Nanobody designs against a thiamine-binding protein domain-containing protein

The target was a thiamine-binding protein domain-containing protein from an Acidimicrobiaceae bacterium.

Target sequence: MLSRMRIEFTIEPWVEGGHPPYVVAAVSTAEASGLDIDLGPFGTGVEGPADELYRLVPSVLEAAMTAGAERVSLQISWVPDR

Starting nanobody, numbered sequentially along the chain: QVQLVESGGGLVQAGGSLRLSCTASGYIFSNKAMAWYRQAPGKERELVAAISSSGRIYYADSVKGRFTISRDNTKNTVSLQMDSLKPEDTAVYYCNALFYDRETGIIYDFWGQGTQVTVSS

The predicted pose of the binder on its target:
């Protein structure tokens, strides 16, 4: 059964040289899931079982928006065969 | 503990090429994003290129078509191939990674010491 996904979220507004509270809130929520995160300057990726990611997405969105994000963009994909 | 070490800088004539490398230790970055920044004298540090663990790539407009970022996870290395170099590319180039510390709740930036690139006209 193919069950692995990757999500990638980008949180605006972007602040050069800093990590605004809404970015930290989203990242801390993703970290609490125990899944591996891919933290980068323009976005954060999370890869794992699809059912865990489906549960994680609403929590990340709420954490970011509640902490003051103006926009969250989300991309979801299946992890292809290697 | 993360350590980033850049190499490959030097002096080159305009139109020439250099390949920068960044090797990470104490950190397995096969599932992590990596980035290159540069800072010219008297200017702010600017993002040059980044590569995510999924292979998504970003380039600053000033380097698109001339620079290529790549990663080799078997060697824990990220590279920046710089072609068609211009005097305006003269800067110290820094490798960067981000780390979220669960105990403090802070996102930390890790930087290498930098490697000087000088492009003469």
């Amino acid at each position: 059964m193919l069950s692995r996904m990757r999500i990638e979220f980008t949180i605006e507004p972007w602040v050069e040289g800093g990590h605004p509270p809404y970015v930290v809130a989203a990242v801390s929520t993703a970290e609490a899931s125990g899944l591996d995160i891919d933290l980068g300057p323009f976005g954060t990726g999370v890869e794992g079982p699809a059912d865990e990611l489906y549960r994680l997405v609403p929590s990340v969105l709420e954490a970011a928006m509640t902490a003051g994000a103006e926009r969250v963009s989300l991309q979801i994909s299946w992890v292809p065969d290697r | 503990q993360v350590q980033l070490v850049e190499s490959g800088g030097g002096l080159v004539q305009a139109g020439g090429s250099l390949r920068l490398s960044c090797t990470a230790s104490g950190y397995i970055f096969s599932n992590k994003a990596m980035a290159w920044y540069r800072q010219a004298p008297g200017k702010e540090r600017e993002l040059v290129a980044a590569i995510s663990s999924s292979g998504r790539i970003y380039y600053a407009d000033s380097v698109k078509g001339r620079f290529t970022i790549s990663r080799d996870n078997t060697k824990n290395t990220v590279s920046l191939q710089m072609d068609s170099l211009k005097p305006e590319d003269t800067a110290v180039y820094y490798c960067n990674a981000l780390f979220y510390d669960r105990e403090t709740g802070i996102i930390y930036d890790f930087w290498g010491q930098g490697t000087q690139v000088t492009v003469s006209s």

All structures and binding effects here were computational predictions, with no experimental measurement behind them.

1. The first design combined p.Tyr58Leu in CDR2 with p.Tyr100Asn in CDR3 and came out behind the starting nanobody in the prediction. Tyr58 had rested against target Phe42, and Tyr100 against the helical target residues Val27, Ser28 and Glu31. The mutant could not be placed reliably, so its contacts were unknown. Removing both rings plausibly cost packing at separate sites, but neither loss was tested alone. The starting sequence remained the baseline.

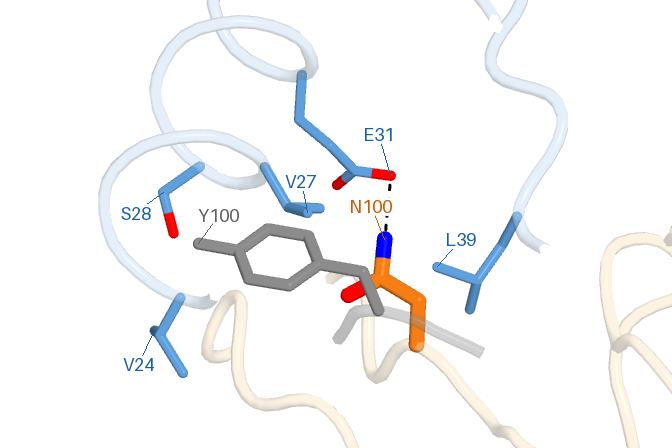
Close-up of p.Tyr100Asn near target Val27, Ser28 and Glu31, with the old side chain in gray, the new one in orange and target residues in blue. In every panel, a dashed line is a polar contact in that particular model; the discussion ignores those that don't recur across predictions.

2. With p.Ser53Phe and p.Arg56Trp, both in CDR2, computed binding stayed about level. Phe53 kept the backbone hydrogen bond to target Asp38 and replaced the serine's side-chain bond with packing. Trp56 still touched target Glu8 but could not form the arginine's salt bridge. Aromatic contact may have offset the lost polar interactions. Neither mutation was kept.

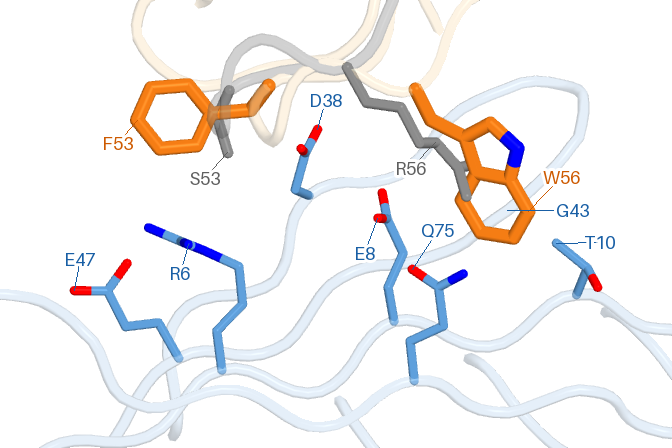
Close-up of p.Ser53Phe and p.Arg56Trp with target residues including Arg6, Glu8 and Asp38.

3. The CDR2 mutation p.Ser54Trp was predicted to improve binding. Ser54 had touched and hydrogen-bonded to target Arg6. Tryptophan gave up that bond but lay against both Arg6 and Asp38 on the target's strands. A broad indole ring can cover the aliphatic parts of charged side chains, which was probably worth more here than a small polar contact. This design became the baseline.

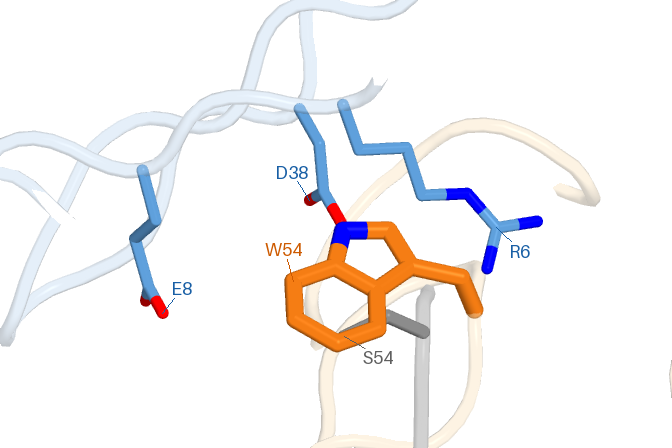
Close-up of p.Ser54Trp with target Arg6, Glu8 and Asp38.

4. Computed binding went down when p.Ser52Asp and p.Tyr58Arg were introduced into CDR2. Ser52 had only grazed target Asp38. The aspartate reached target Phe42 but brought a negative charge close to the target's Glu8 and Asp38. Arg58 still met Phe42, and binder Lys32 gained a hydrogen bond to the backbone of target Ile37. Charge repulsion was a likely cause, though losing the tyrosine ring may also have mattered. Both mutations were dropped.

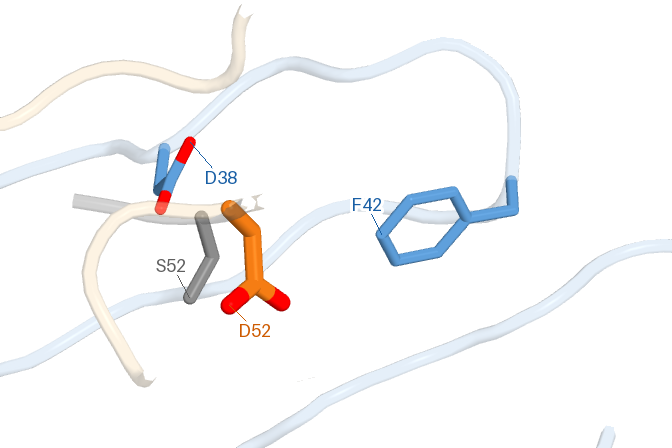
Close-up of p.Ser52Asp with target Asp38 and Phe42.

5. Pairing p.Tyr58His in CDR2 with p.Ile107Asn in CDR3 was predicted to impair binding severely. In the baseline, Tyr58 had met target Phe42, while Ile107 had nestled against target His19, Val24 and Val27. No trustworthy arrangement emerged for the mutant complex. A polar amide would be a poor partner for those valines, but its effect could not be separated from that of the histidine. The baseline stood.

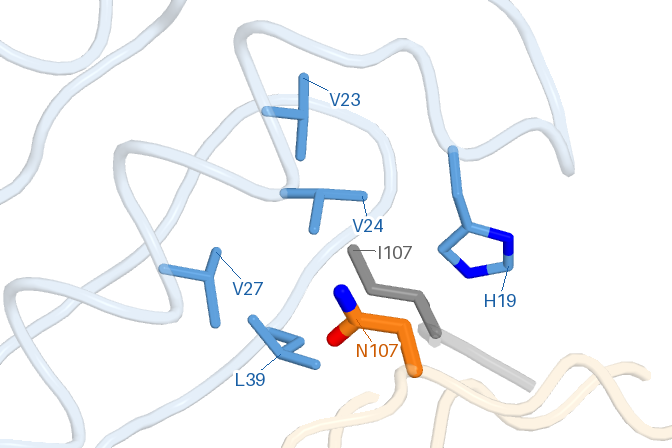
Close-up of p.Ile107Asn with target His19, Val23, Val24, Val27 and Leu39.

6. The design carrying p.Lys32Tyr in CDR1 and p.Ser52Thr in CDR2 came out ahead in the prediction. Both original residues had only brushed target Asp38. Tyr32 made no consistent target contact, whereas Thr52 hydrogen-bonded to Asp38 and fitted against it and target Phe42. Binder Trp54 spread onto target Asp36 and Ile37 and gained a backbone hydrogen bond to Asp38. Binder Ala33 lost its backbone bond to Asp38, and binder Arg56 lost packing with target Glu8 and a hydrogen bond to target Gln75. Threonine's hydroxyl and methyl seemed suited to a site between an acid and a ring, although neither mutation was isolated. Both entered the baseline.

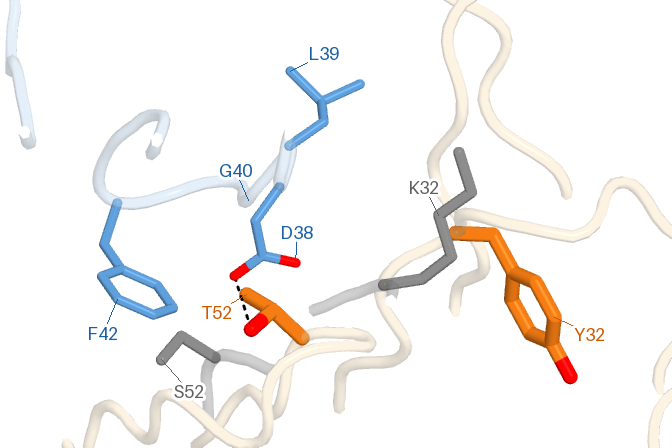
Close-up of p.Ser52Thr and p.Lys32Tyr with target Asp38, Leu39, Gly40 and Phe42.

7. In CDR1, p.Ala33Leu was predicted to diminish binding. Alanine had sat at the fringe of target Leu39, Gly40 and Pro41, and leucine pressed against the latter two. Binder Leu47, Trp54 and Tyr58 picked up contacts, but binder Ala50 and Thr52 lost target Phe42, and framework Leu47 lost its backbone hydrogen bond to target Glu16. The extra bulk apparently shifted the surrounding fit. Alanine was retained.

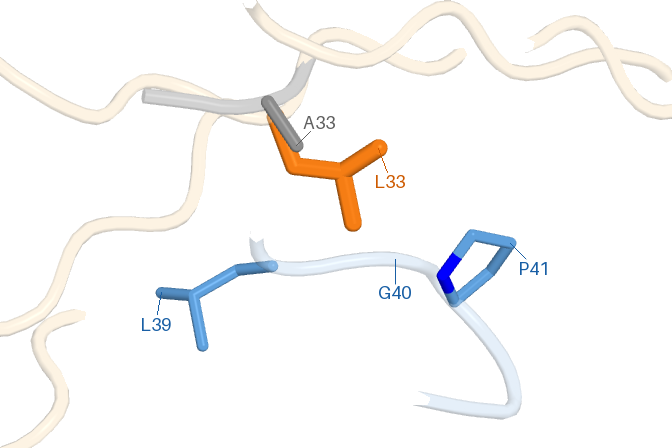
Close-up of p.Ala33Leu with target Leu39, Gly40 and Pro41.

8. The CDR2 pair p.Ser53Asn and p.Trp54Arg sent computed binding sharply down. Asn53 lost both of the serine's hydrogen bonds to target Asp38. Trp54 had covered target Arg6, Asp36 to Asp38, and Gly45 to Glu47, whereas arginine packed only against Asp36 and Asp38, with salt bridges to Asp36 and Glu47. Binder Arg56 now lay near the like-charged target Arg6, and hydrogen bonds from binder Leu47 to target Glu16 and binder Tyr100 to target Ser28 disappeared. The new salt bridges seemingly could not repay these combined losses, and the design was set aside.

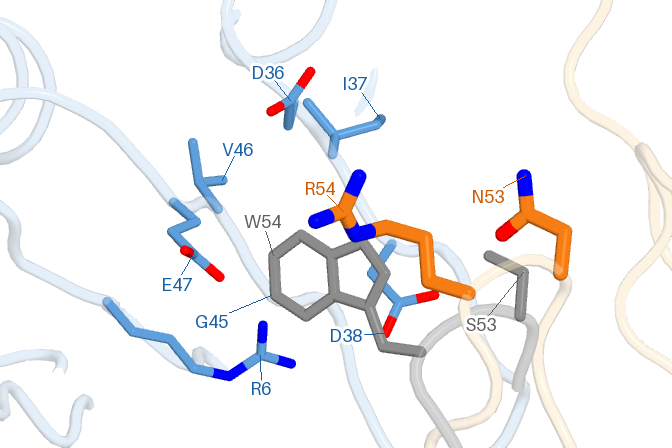
Close-up of p.Trp54Arg and p.Ser53Asn with target Arg6, Asp36, Asp38 and Glu47 among the residues drawn.

9. On its own, p.Trp54Lys fell far behind the baseline in the prediction. Lysine kept the backbone hydrogen bond to target Asp38, but its packing shrank to Asp36 and Asp38. Binder Ser53 lost its bonds to Asp38, binder Leu47 lost its bond to target Glu16, and binder Arg56 came up against the positive target Arg6. Framework Arg45 gained a salt bridge to Glu16. The result suggested that the indole both covered the strands and steadied its neighbours, and Trp54 stayed.

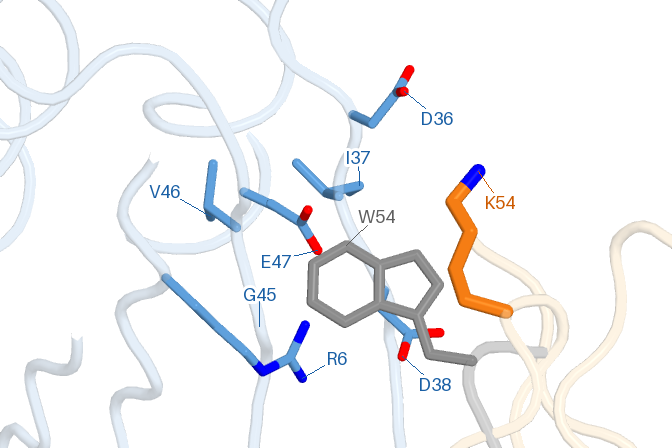
Close-up of p.Trp54Lys with target Arg6, Asp36 to Asp38, and Gly45 to Glu47.

10. Together, p.Ser53Ala in CDR2 and p.Phe99Arg in CDR3 were predicted to boost binding. Ala53 preserved the backbone hydrogen bond to target Asp38 while giving up the side-chain one, which thus appeared dispensable. Binder residue 99 only skimmed target Leu39, before and after. The contacts did not explain the gain or show which mutation produced it. Both were carried into the new baseline.

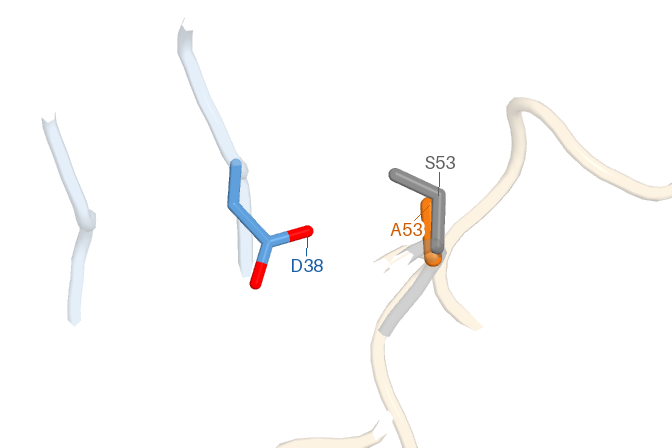
Close-up of p.Ser53Ala with target Asp38.

11. Applied to this baseline, p.Trp54Lys lowered computed binding. Lysine now formed a salt bridge to target Asp36, as did framework Arg45 to target Glu16, but most of the tryptophan's footprint again vanished. So did the backbone bonds from binder Ala53 to target Asp38 and binder Leu47 to Glu16, along with binder Tyr58's contact with target Trp14. Coverage appeared to matter more than charge pairing, and the mutation was discarded.

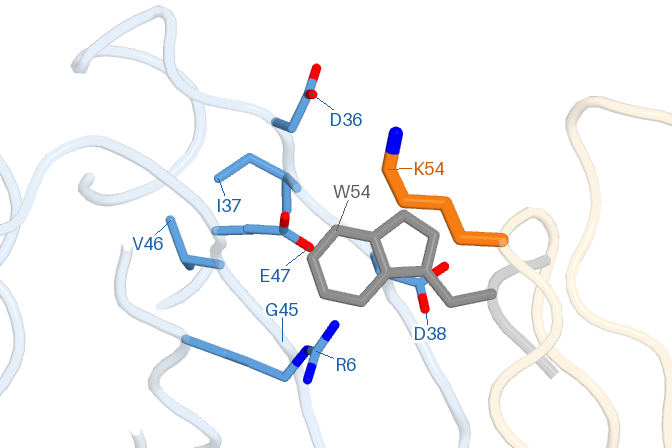
Close-up of p.Trp54Lys with target residues including Arg6, Asp36, Asp38 and Glu47.

12. A design with p.Ile57Arg in CDR2 and p.Arg102Phe in CDR3 was predicted to impair binding greatly. Ile57 had made only glancing contact with target Phe42, while Arg102 had formed a salt bridge with Glu31 on the target helix. The mutant's placement was too uncertain to read new contacts. Phenylalanine could not have kept that salt bridge, a plausible cost, but Arg57 may have contributed too. Neither was adopted.

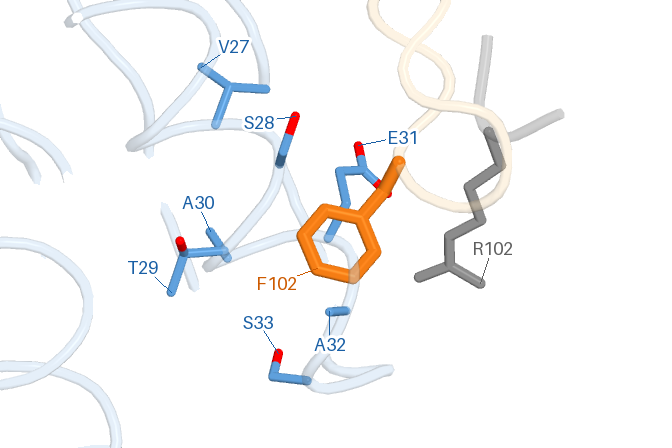
Close-up of p.Arg102Phe, laid onto the baseline's pose, with target Val27 to Ser33, including Glu31.

13. When p.Ala33Leu was made in the updated baseline, computed binding dropped steeply. Leucine again turned alanine's light touch into packing against target Gly40 and Pro41. Binder Leu47 reached target Phe42, and binder Tyr58 reached Pro41 and hydrogen-bonded to target Glu8. Yet the losses of design 7 recurred: binder Ala50 and Thr52 left Phe42, and Leu47's bond to target Glu16 broke. The repetition supported a lack of room beside this target loop, and Ala33 remained.

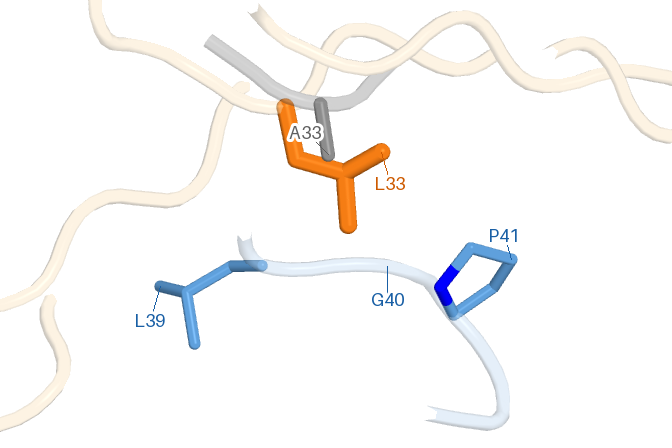
Close-up of p.Ala33Leu beside target Leu39, Gly40 and Pro41.

14. The CDR3 mutations p.Leu98Glu and p.Ile107Leu came out behind in the prediction. Leu98 had lain along target Leu39, Gly40 and Pro41, of which glutamate kept only Leu39. Leu107 touched target His19 and Leu39 but no longer reached Val24 and Val27, and binder Tyr58 lost target Trp14. Leucine branches farther from the backbone than isoleucine, which may have spoiled the fit against the helix. The baseline was unchanged.

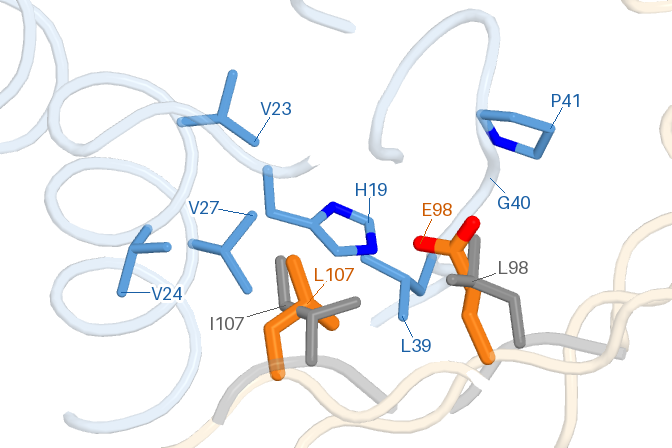
Close-up of p.Leu98Glu and p.Ile107Leu with target residues including His19, Val24, Val27 and Leu39.

15. Alone, p.Leu98Glu left predicted binding essentially unchanged. Glutamate again gave up target Gly40 and Pro41, but it held Leu39 and hydrogen-bonded to target His19, perhaps in compensation. Binder Trp111 gained contact with target Gly17, while binder Ile107 lost target Val24. This pointed to p.Ile107Leu, alone or in combination, as the liability in design 14. Leu98 was retained.

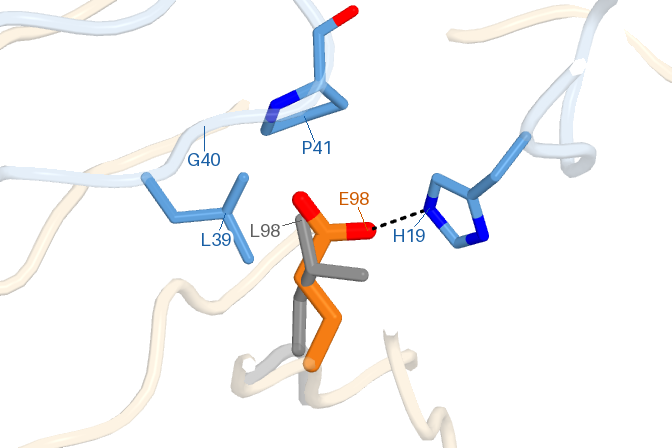
Close-up of p.Leu98Glu with target His19, Leu39, Gly40 and Pro41.

16. Combining p.Trp54Lys with p.Ile107Leu was predicted to diminish binding. Lys54 formed a salt bridge to target Asp36 but covered much less of the strands, and Leu107 again traded target Val24 and Val27 for Leu39. Binder Leu47, Ala53 and Tyr58 lost the same contacts as in design 11. Since the lysine had been unfavorable alone, this design said little more about leucine. Both mutations were dropped.

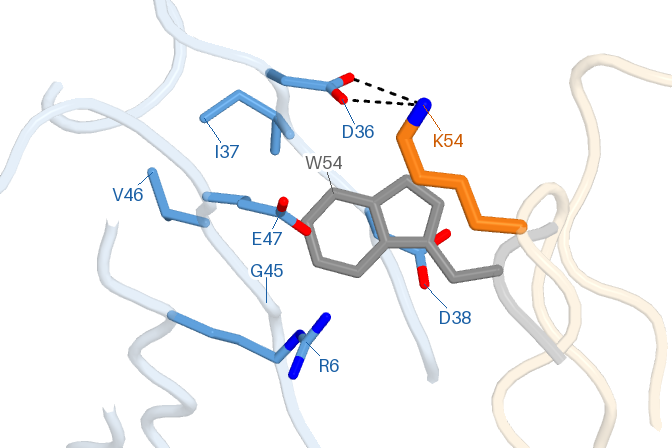
Close-up of p.Trp54Lys against target Arg6, Asp36 to Asp38, and Gly45 to Glu47.

17. Computed binding declined with p.Leu98Asn and p.Arg99Gln in CDR3. Asn98 kept only faint contact with target Leu39 and Pro41, and Gln99 remained as marginal to Leu39 as arginine had been. Binder Asn31 gained a hydrogen bond to the backbone of target Ile37. Unlike the longer glutamate, asparagine neither packed against Leu39 nor bonded to target His19, which could explain the difference, though removing Arg99's charge may also have counted. Neither mutation was kept.

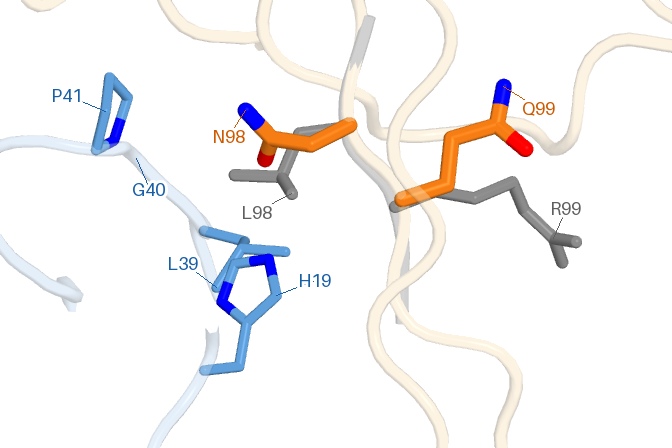
Close-up of p.Leu98Asn and p.Arg99Gln with target His19, Leu39, Gly40 and Pro41.

Design 10 was the best overall, carrying p.Lys32Tyr, p.Ser52Thr, p.Ser53Ala, p.Ser54Trp and p.Phe99Arg. It came out far ahead of the starting nanobody in the prediction, with moderate confidence in its modelled interface.

Final sequence: QVQLVESGGGLVQAGGSLRLSCTASGYIFSNYAMAWYRQAPGKERELVAAITAWGRIYYADSVKGRFTISRDNTKNTVSLQMDSLKPEDTAVYYCNALRYDRETGIIYDFWGQGTQVTVSS

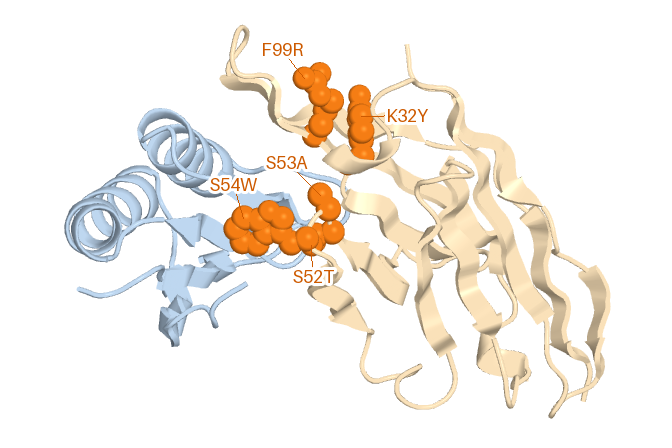
The whole final complex, with the target in pale blue, the binder in pale orange and side chains that differ from the start as orange spheres.

Along the target's strands, the predictions favored a broad aromatic side chain at binder position 54, the only gain traced to a single mutation. Around it, the best design bonded to target Asp38 through Thr52 and the backbones of Ala53 and Trp54, while Arg56 formed salt bridges with target Glu8 and Asp38, although it could be replaced in design 2. Beside the target's Pro41 and Phe42 loop, the predictions favored a small residue at binder position 33, with binder Leu47, Ala50 and Tyr58 supplying nonpolar contact. Binder position 98 accepted leucine or glutamate, both of which reached target Leu39.

On the helix side, the favored design kept binder Ile107 against target Val24 and Val27, Tyr100 across Val27, Ser28 and Glu31, Arg102 paired with Glu31, and Asp109 bonded to target His19. Support for these residues and for Tyr58 was less direct, since they were changed only in pairs or, for Asp109, never. The predictions argued most clearly against lysine in place of binder Trp54 and leucine at position 33, and more tentatively against arginine at 54, an acid at 52 and replacing Ile107.